Student: The target is a clathrin/coatomer adaptor adaptin-like N-terminal domain-containing protein: MVVYEAASAIVALPNTTPAELAPAISVLQLFCSSPKAALRFAAVRTLNKVSMKHPNAVMSCNVDLEKLITDSNRSIATLAITTLLKTGAESSVERLMKQISTFVSEISDEFKFEIAF

The starting antibody Fv is: VH: DVQLQESGPSLVKPSQTLSLTCSVTGDSVARGVWSWIRKFPGNRLEYMGFVLDGRFAFYNPSLKSRISITRDTSKNQYYLDLNSVTTEDTATYYCANGGLRYWGQGTLVTVSA VL: DIVLTQSPATLSVTPGNSVSLSCRASQSIDKKLHWYQQKSHESPRLLIKYASTLLSGIPSRFSGSGSGTDFTLSINSVETEDFGMYFCQQVDNLPWTFGGGTKLEIK

Predicted structure:
């Protein structure tokens, strides 16, 4: 928790350089795989905010963000999608569209929706 | 049961914006996936796009600069706006849920001078 | 975009006979294909999800098969209520696309 608060404070500073962001991004990356949904949500939300100003700094988390598309928490999955639309390379667009198609289909599947509740 | 119903003008002039409303009962537009589909003369279907949880929207690249899909949770409605229409946009417009299990009745929109 | 090609464009059948409708995808879509029926002046009706899963309330004379690029909708012993248009739809990748349809008509 203290390590997350430090990373969050670094990304909130004005005029932060990519070198200053790197340690914070590494911490947020670790929290993307946390067993606690609250920590995953906080990490992906912070990465989404950072990606607005520094998309290249967040690109190192793309693999982790792609795993979050299938997160059981719909808010986490939606934030992962919107972040990847900012940070994803053009060469990965087809893969991302396929992942979004799968995610949307699973949300819309009456059988899977009932199980997930 | 989920029920959807389209409403809006049946005639739109070229260069105007086509605006349609989908009214939903039996489910909330605040959650899930809500779609627009159209069927052209000649029976060609086109998936136009969706809105997810009222926050993320996908638009078919064929329409991307002209289309907007939005929602109003207080009215339990979602909307299609299609800008700068031409006669090529004449079609029957359907709203549907994300799984395309439940469809509106469809509304024919003619684009003509 | 993934192209779905339906054949034949029109299929004439006498009620009581069985038919098969074809849908072919331009690339592998696994089993991520849905089938719809649309009768005159009606909205599309979802019949089959994921190539072979029949929706509840759809008569058991309808069935689906296939995987990869080749898919078939079968109607065993066609009834008069079955005449109309049939569309396939892929859900493997965005944008989702539909086939051009097969018209099932009385012979």

How does it sit?

Tutor: Every structure and binding effect here is computed, not measured. Numbering runs sequentially along each chain.

Heavy-chain V33 and F50 and light-chain W96 gather around target V104, while heavy-chain L52, F56 and F58 cover other hydrophobic residues on the target's helices. Light-chain CDR3 lies along target M97 to S101. Salt bridges join heavy-chain D53, light-chain D92 and light-chain K49 to target R74, K98 and D109, respectively.

Student: Light-chain D92 pairs with target K98, and light-chain L94 touches target M97, I100 and S101. What does D92Y+L94F do to affinity?

Tutor: It lowers predicted affinity sharply, leaving no reliable pose. Lost charge pairing or aromatic crowding could be responsible.

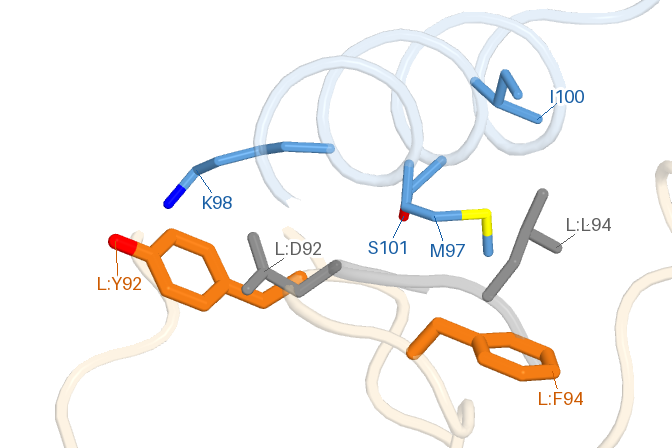
Light-chain D92Y+L94F (old side chains gray, new orange) beside target M97, K98, I100 and S101 (blue). These views use one predicted model apiece and draw its polar contacts as dashes; the description keeps to bonds found in a majority of the models.

Student: Heavy-chain R31 grazes target R74. Light-chain N93 touches target M97 and K98, hydrogen-bonding to the latter's backbone. Is binding gained or reduced with R31E+N93S?

Tutor: Gained, in the prediction, so this mutant becomes the parent sequence. E31 has no stable contact and S93 only brushes the target, but light-chain L94 gains a backbone hydrogen bond with target M97, and heavy-chain L52 reaches target I107. Less repulsion near target R74, or a better-seated loop, may help.

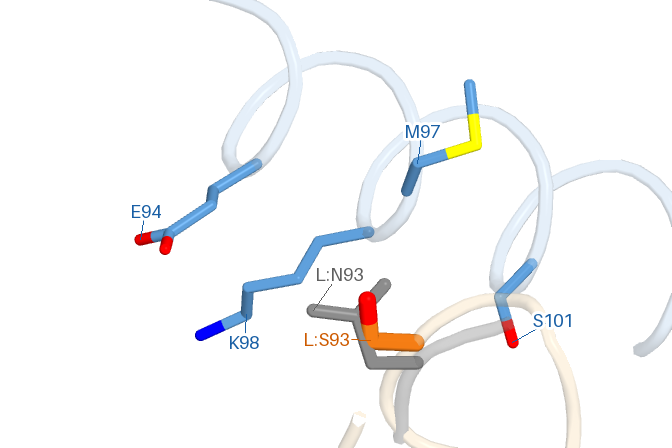
Light-chain N93S beside target E94, M97, K98 and S101.

Student: Light-chain framework K49 pairs with target D109, while light-chain S93 and L94 sit by target M97. Would K49N+S93G+L94P be considered affinity-maturing?

Tutor: No, it badly erodes predicted affinity, and no clear pose emerges. The salt bridge becomes impossible, and proline cannot donate a backbone hydrogen bond; either may matter.

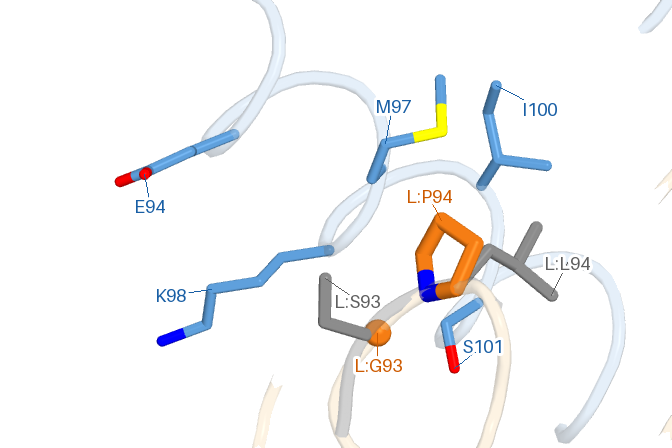
Light-chain S93G+L94P overlaid near target M97, K98, I100 and S101.

Student: Heavy-chain F58 grazes target M97; light-chain Y50 hydrogen-bonds to target D109; light-chain D92 pairs with target K98. Which direction does binding move with F58Y+Y50S+D92N?

Tutor: Steeply downward in the model, with placement uncertain. Weakening both polar links is a plausible cause.

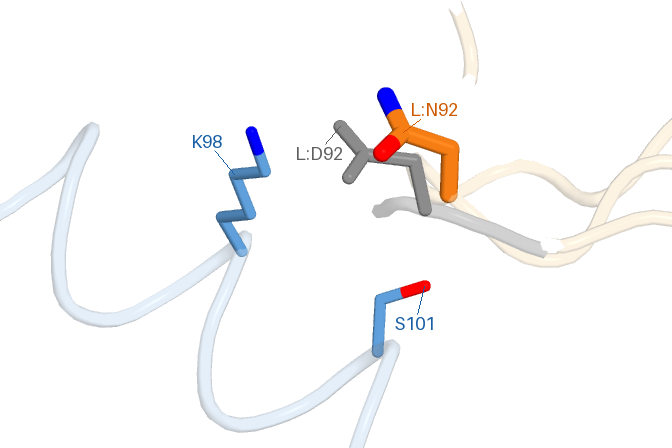
Light-chain D92N beside target K98 and S101.

Student: Heavy-chain S28 has no stable contact, V33 touches target V104, and heavy-chain F58 skims target M97. What does S28P+V33I+F58Y do to affinity?

Tutor: It greatly lowers predicted affinity. I33 touches target F103, V104 and I107, and Y58 meets target M97, but the pose shifts, breaking the salt bridge to target R74 and pulling heavy-chain L52 from its partners. Added bulk or the proline may displace the loops.

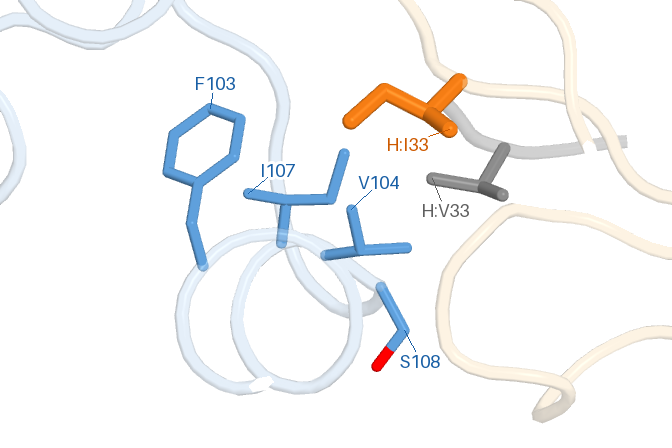
Heavy-chain V33I beside target F103, V104, I107 and S108.

Student: Heavy-chain F50 and light-chain W96 touch target V104, and W96 hydrogen-bonds to target S101. Heavy-chain D53 pairs with target R74. Is binding gained or reduced with F50L+D53W+W96L?

Tutor: Predicted binding is much reduced, without a dependable pose. Removing two aromatic contacts and a charge pair probably costs too much.

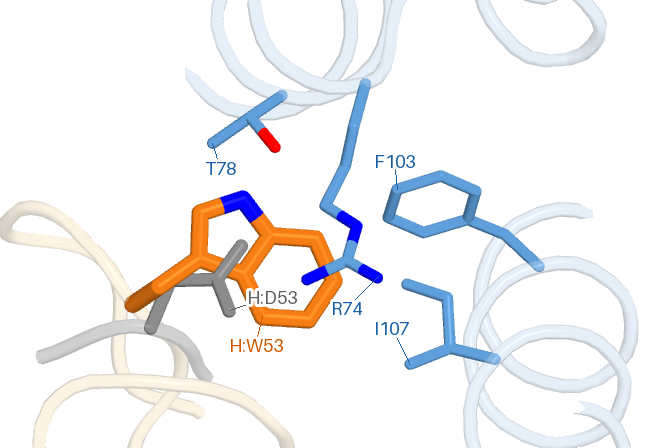
Heavy-chain D53W overlaid near target R74, T78, F103 and I107.

Student: Heavy-chain D27 touches target F111; heavy-chain L52, target F103 and I107; heavy-chain F56, target I81, T82, L85 and I100. Would D27F+L52F+F56S mature affinity?

Tutor: No, predicted affinity erodes. Both new phenylalanines reach additional residues, and S56 hydrogen-bonds to target T82's backbone. However, serine covers less hydrophobic surface and the salt bridge to target R74 disappears, which may outweigh those gains.

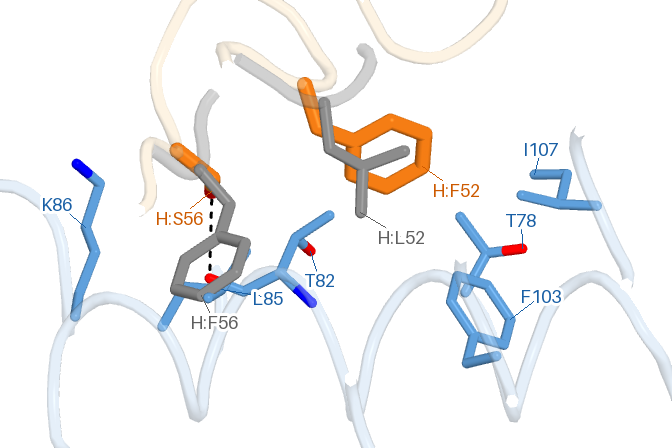
Heavy-chain L52F+F56S beside target T78, T82, L85, F103 and I107.

Student: Heavy-chain V33 rests against target V104, and light-chain D92 pairs with target K98. Which way does binding move with V33Y+D92R?

Tutor: Far downward in the prediction, with no settled pose. Tyrosine may not fit, and arginine probably repels the lysine.

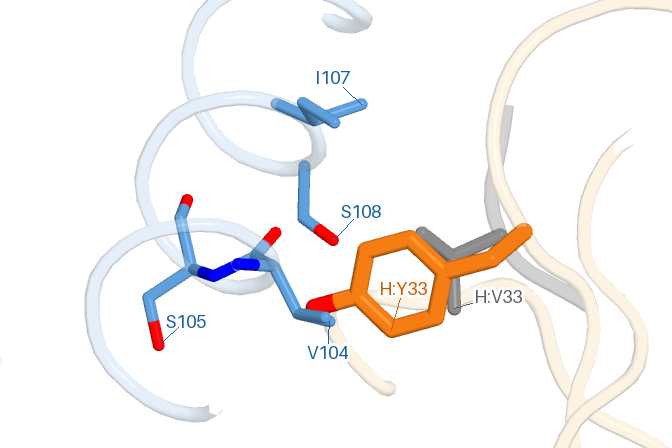
Heavy-chain V33Y overlaid near target V104, S105, I107 and S108.

Student: Heavy-chain F58 grazes target M97, heavy-chain R101 lacks stable contacts, and light-chain S93 brushes target E94, M97, K98 and S101. What does F58L+R101K+S93F do to affinity?

Tutor: It raises predicted affinity, and all three swaps join the parent sequence. L58 takes over target I100 from heavy-chain F56, F93 lies against target E94 and K98, and K101 makes no lasting contact. Better packing seems likely, though no swap can be credited alone.

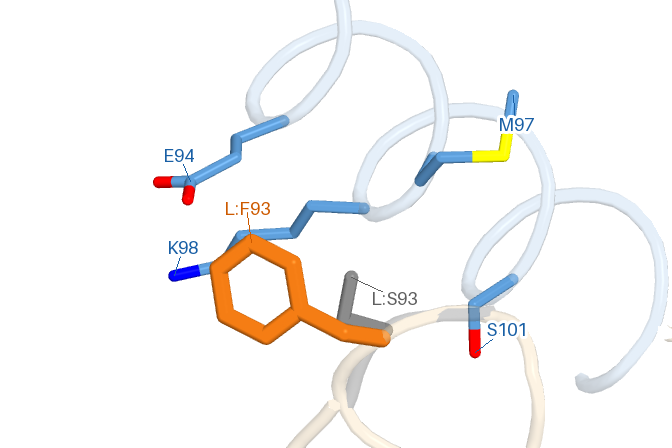
Light-chain S93F beside target E94, M97, K98 and S101.

Student: Heavy-chain D53 pairs with target R74, light-chain S56 has no regular partner, and light-chain V91's backbone hydrogen-bonds to target S101. Is binding gained or reduced with D53W+S56M+V91Y?

Tutor: Greatly reduced in the model, which finds no convincing pose. Losing the charge pair may hurt, and tyrosine may distort light-chain CDR3.

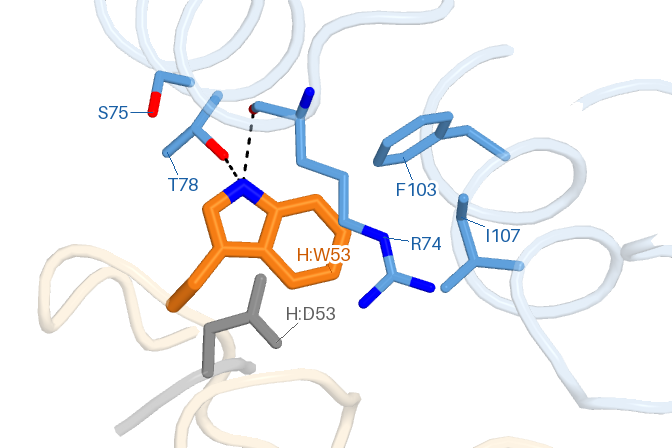
Heavy-chain D53W beside target R74, S75, T78, F103 and I107.

Student: Heavy-chain D53 holds that same salt bridge, and heavy-chain G99, in CDR3, skims target S108. Would D53Y+G99L count as affinity-maturing?

Tutor: No, predicted affinity erodes severely, and the pose is unresolved. Tyrosine cannot replace the charge, and leucine may lack room.

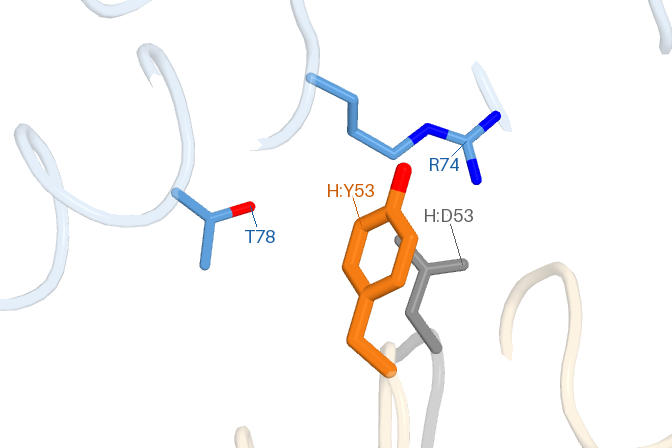
Heavy-chain D53Y overlaid near target R74 and T78.

Student: Heavy-chain G98 also skims target S108, and light-chain F93 touches target E94 and K98. Which direction does binding move with G98Y+F93Y?

Tutor: Sharply downward, as computed, with no trustworthy contacts to explain it. Replacing glycine with a ring seems more disruptive than adding a hydroxyl, but the effects aren't separated.

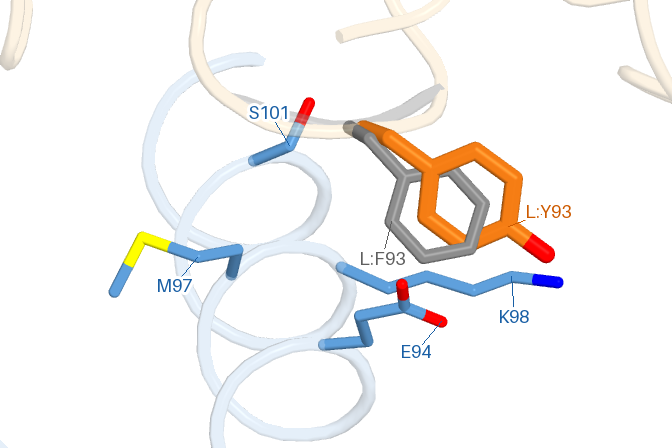
Light-chain F93Y overlaid near target E94, M97, K98 and S101.

Student: Heavy-chain L58 and light-chain L94 both touch target I100, and light-chain V91 bonds to target S101. What does L58I+V91Q+L94M do to affinity?

Tutor: It lowers predicted affinity drastically, leaving placement uncertain. Two swaps stay hydrophobic, so exact shape may matter, or glutamine may unsettle the loop.

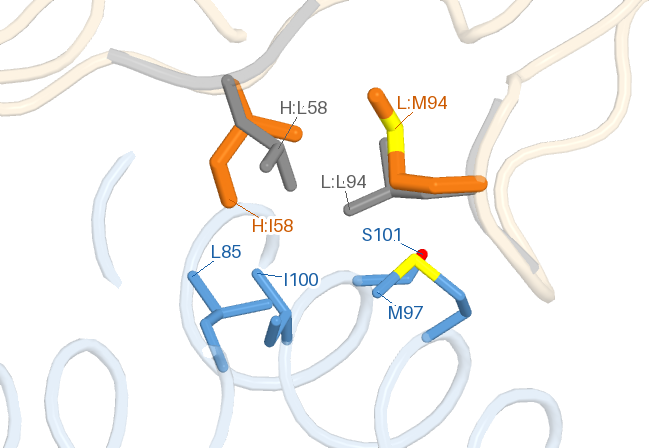
Heavy-chain L58I and light-chain L94M overlaid near target L85, M97, I100 and S101.

Student: Heavy-chain G98 borders target S108, while light-chain D92 and F93 both engage target K98. Is binding gained or reduced with G98A+D92M+F93L?

Tutor: Expected binding is heavily reduced, with no firm pose. Losing the acid is again a suspect, though even alanine might strain the heavy-chain loop.

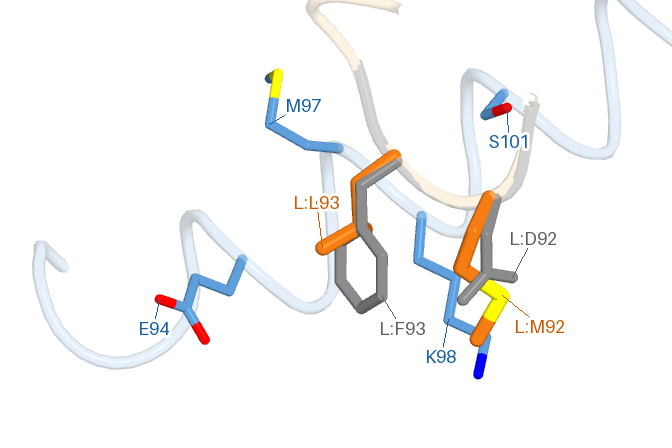
Light-chain D92M+F93L overlaid near target E94, M97, K98 and S101.

Student: Heavy-chain G32 grazes target R74 and I107; heavy-chain F56 covers target T78, I81, T82 and L85; light-chain Y50 bonds to target D109. Would G32T+F56Y+Y50E mature affinity?

Tutor: No, modelled affinity erodes greatly. The pose shifts: T32 meets target F111, Y56 keeps only target T82, and E50 loses steady contact, perhaps repelled by target D109.

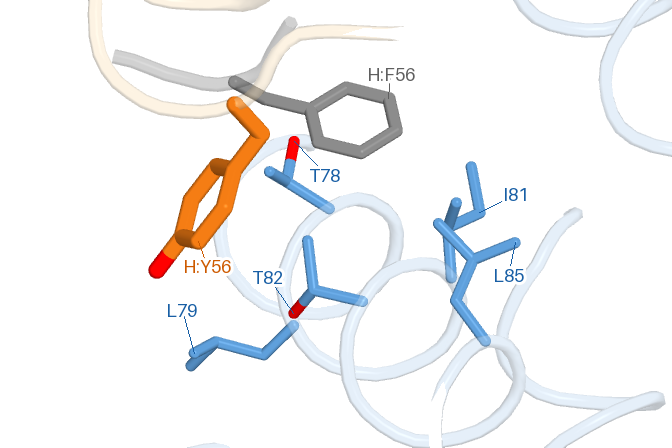
Heavy-chain F56Y beside target T78, L79, I81, T82 and L85.

Student: Which design is best overall?

Tutor: The one carrying heavy-chain R31E+F58L+R101K and light-chain N93F. It is predicted to bind far better than the start, with moderate confidence in its interface: VH: DVQLQESGPSLVKPSQTLSLTCSVTGDSVAEGVWSWIRKFPGNRLEYMGFVLDGRFALYNPSLKSRISITRDTSKNQYYLDLNSVTTEDTATYYCANGGLKYWGQGTLVTVSA VL: DIVLTQSPATLSVTPGNSVSLSCRASQSIDKKLHWYQQKSHESPRLLIKYASTLLSGIPSRFSGSGSGTDFTLSINSVETEDFGMYFCQQVDFLPWTFGGGTKLEIK

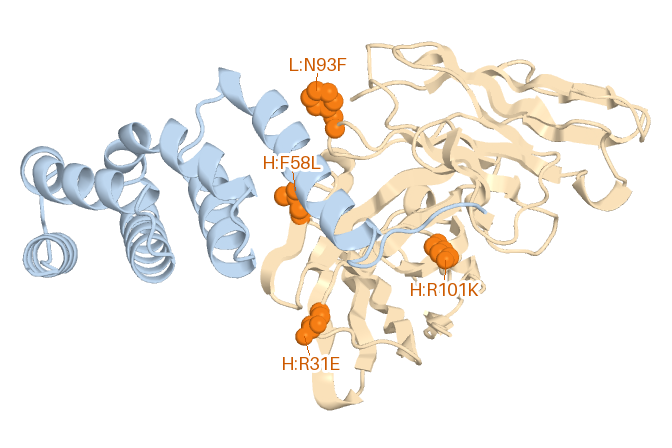
The final complex, with target pale blue, binder pale orange and changed side chains as orange spheres.

Student: What does this target want from a binder?

Tutor: The predictions favor a closely fitted hydrophobic center: compact heavy-chain V33 with aromatic heavy-chain F50 and light-chain W96 around target V104, leucines at heavy-chain 52 and 58 and light-chain 94, and phenylalanines at heavy-chain 56 and light-chain 93.

Around it, they favor acids at heavy-chain 53 and light-chain 92 facing target R74 and K98, light-chain K49 and Y50 facing target D109, and hydrogen bonds to target S101 and T102.

They disfavor removing those charge pairs or enlarging heavy-chain G32, V33, G98 and G99 or light-chain V91. Because every mutant combines swaps, each single-position preference remains an inference.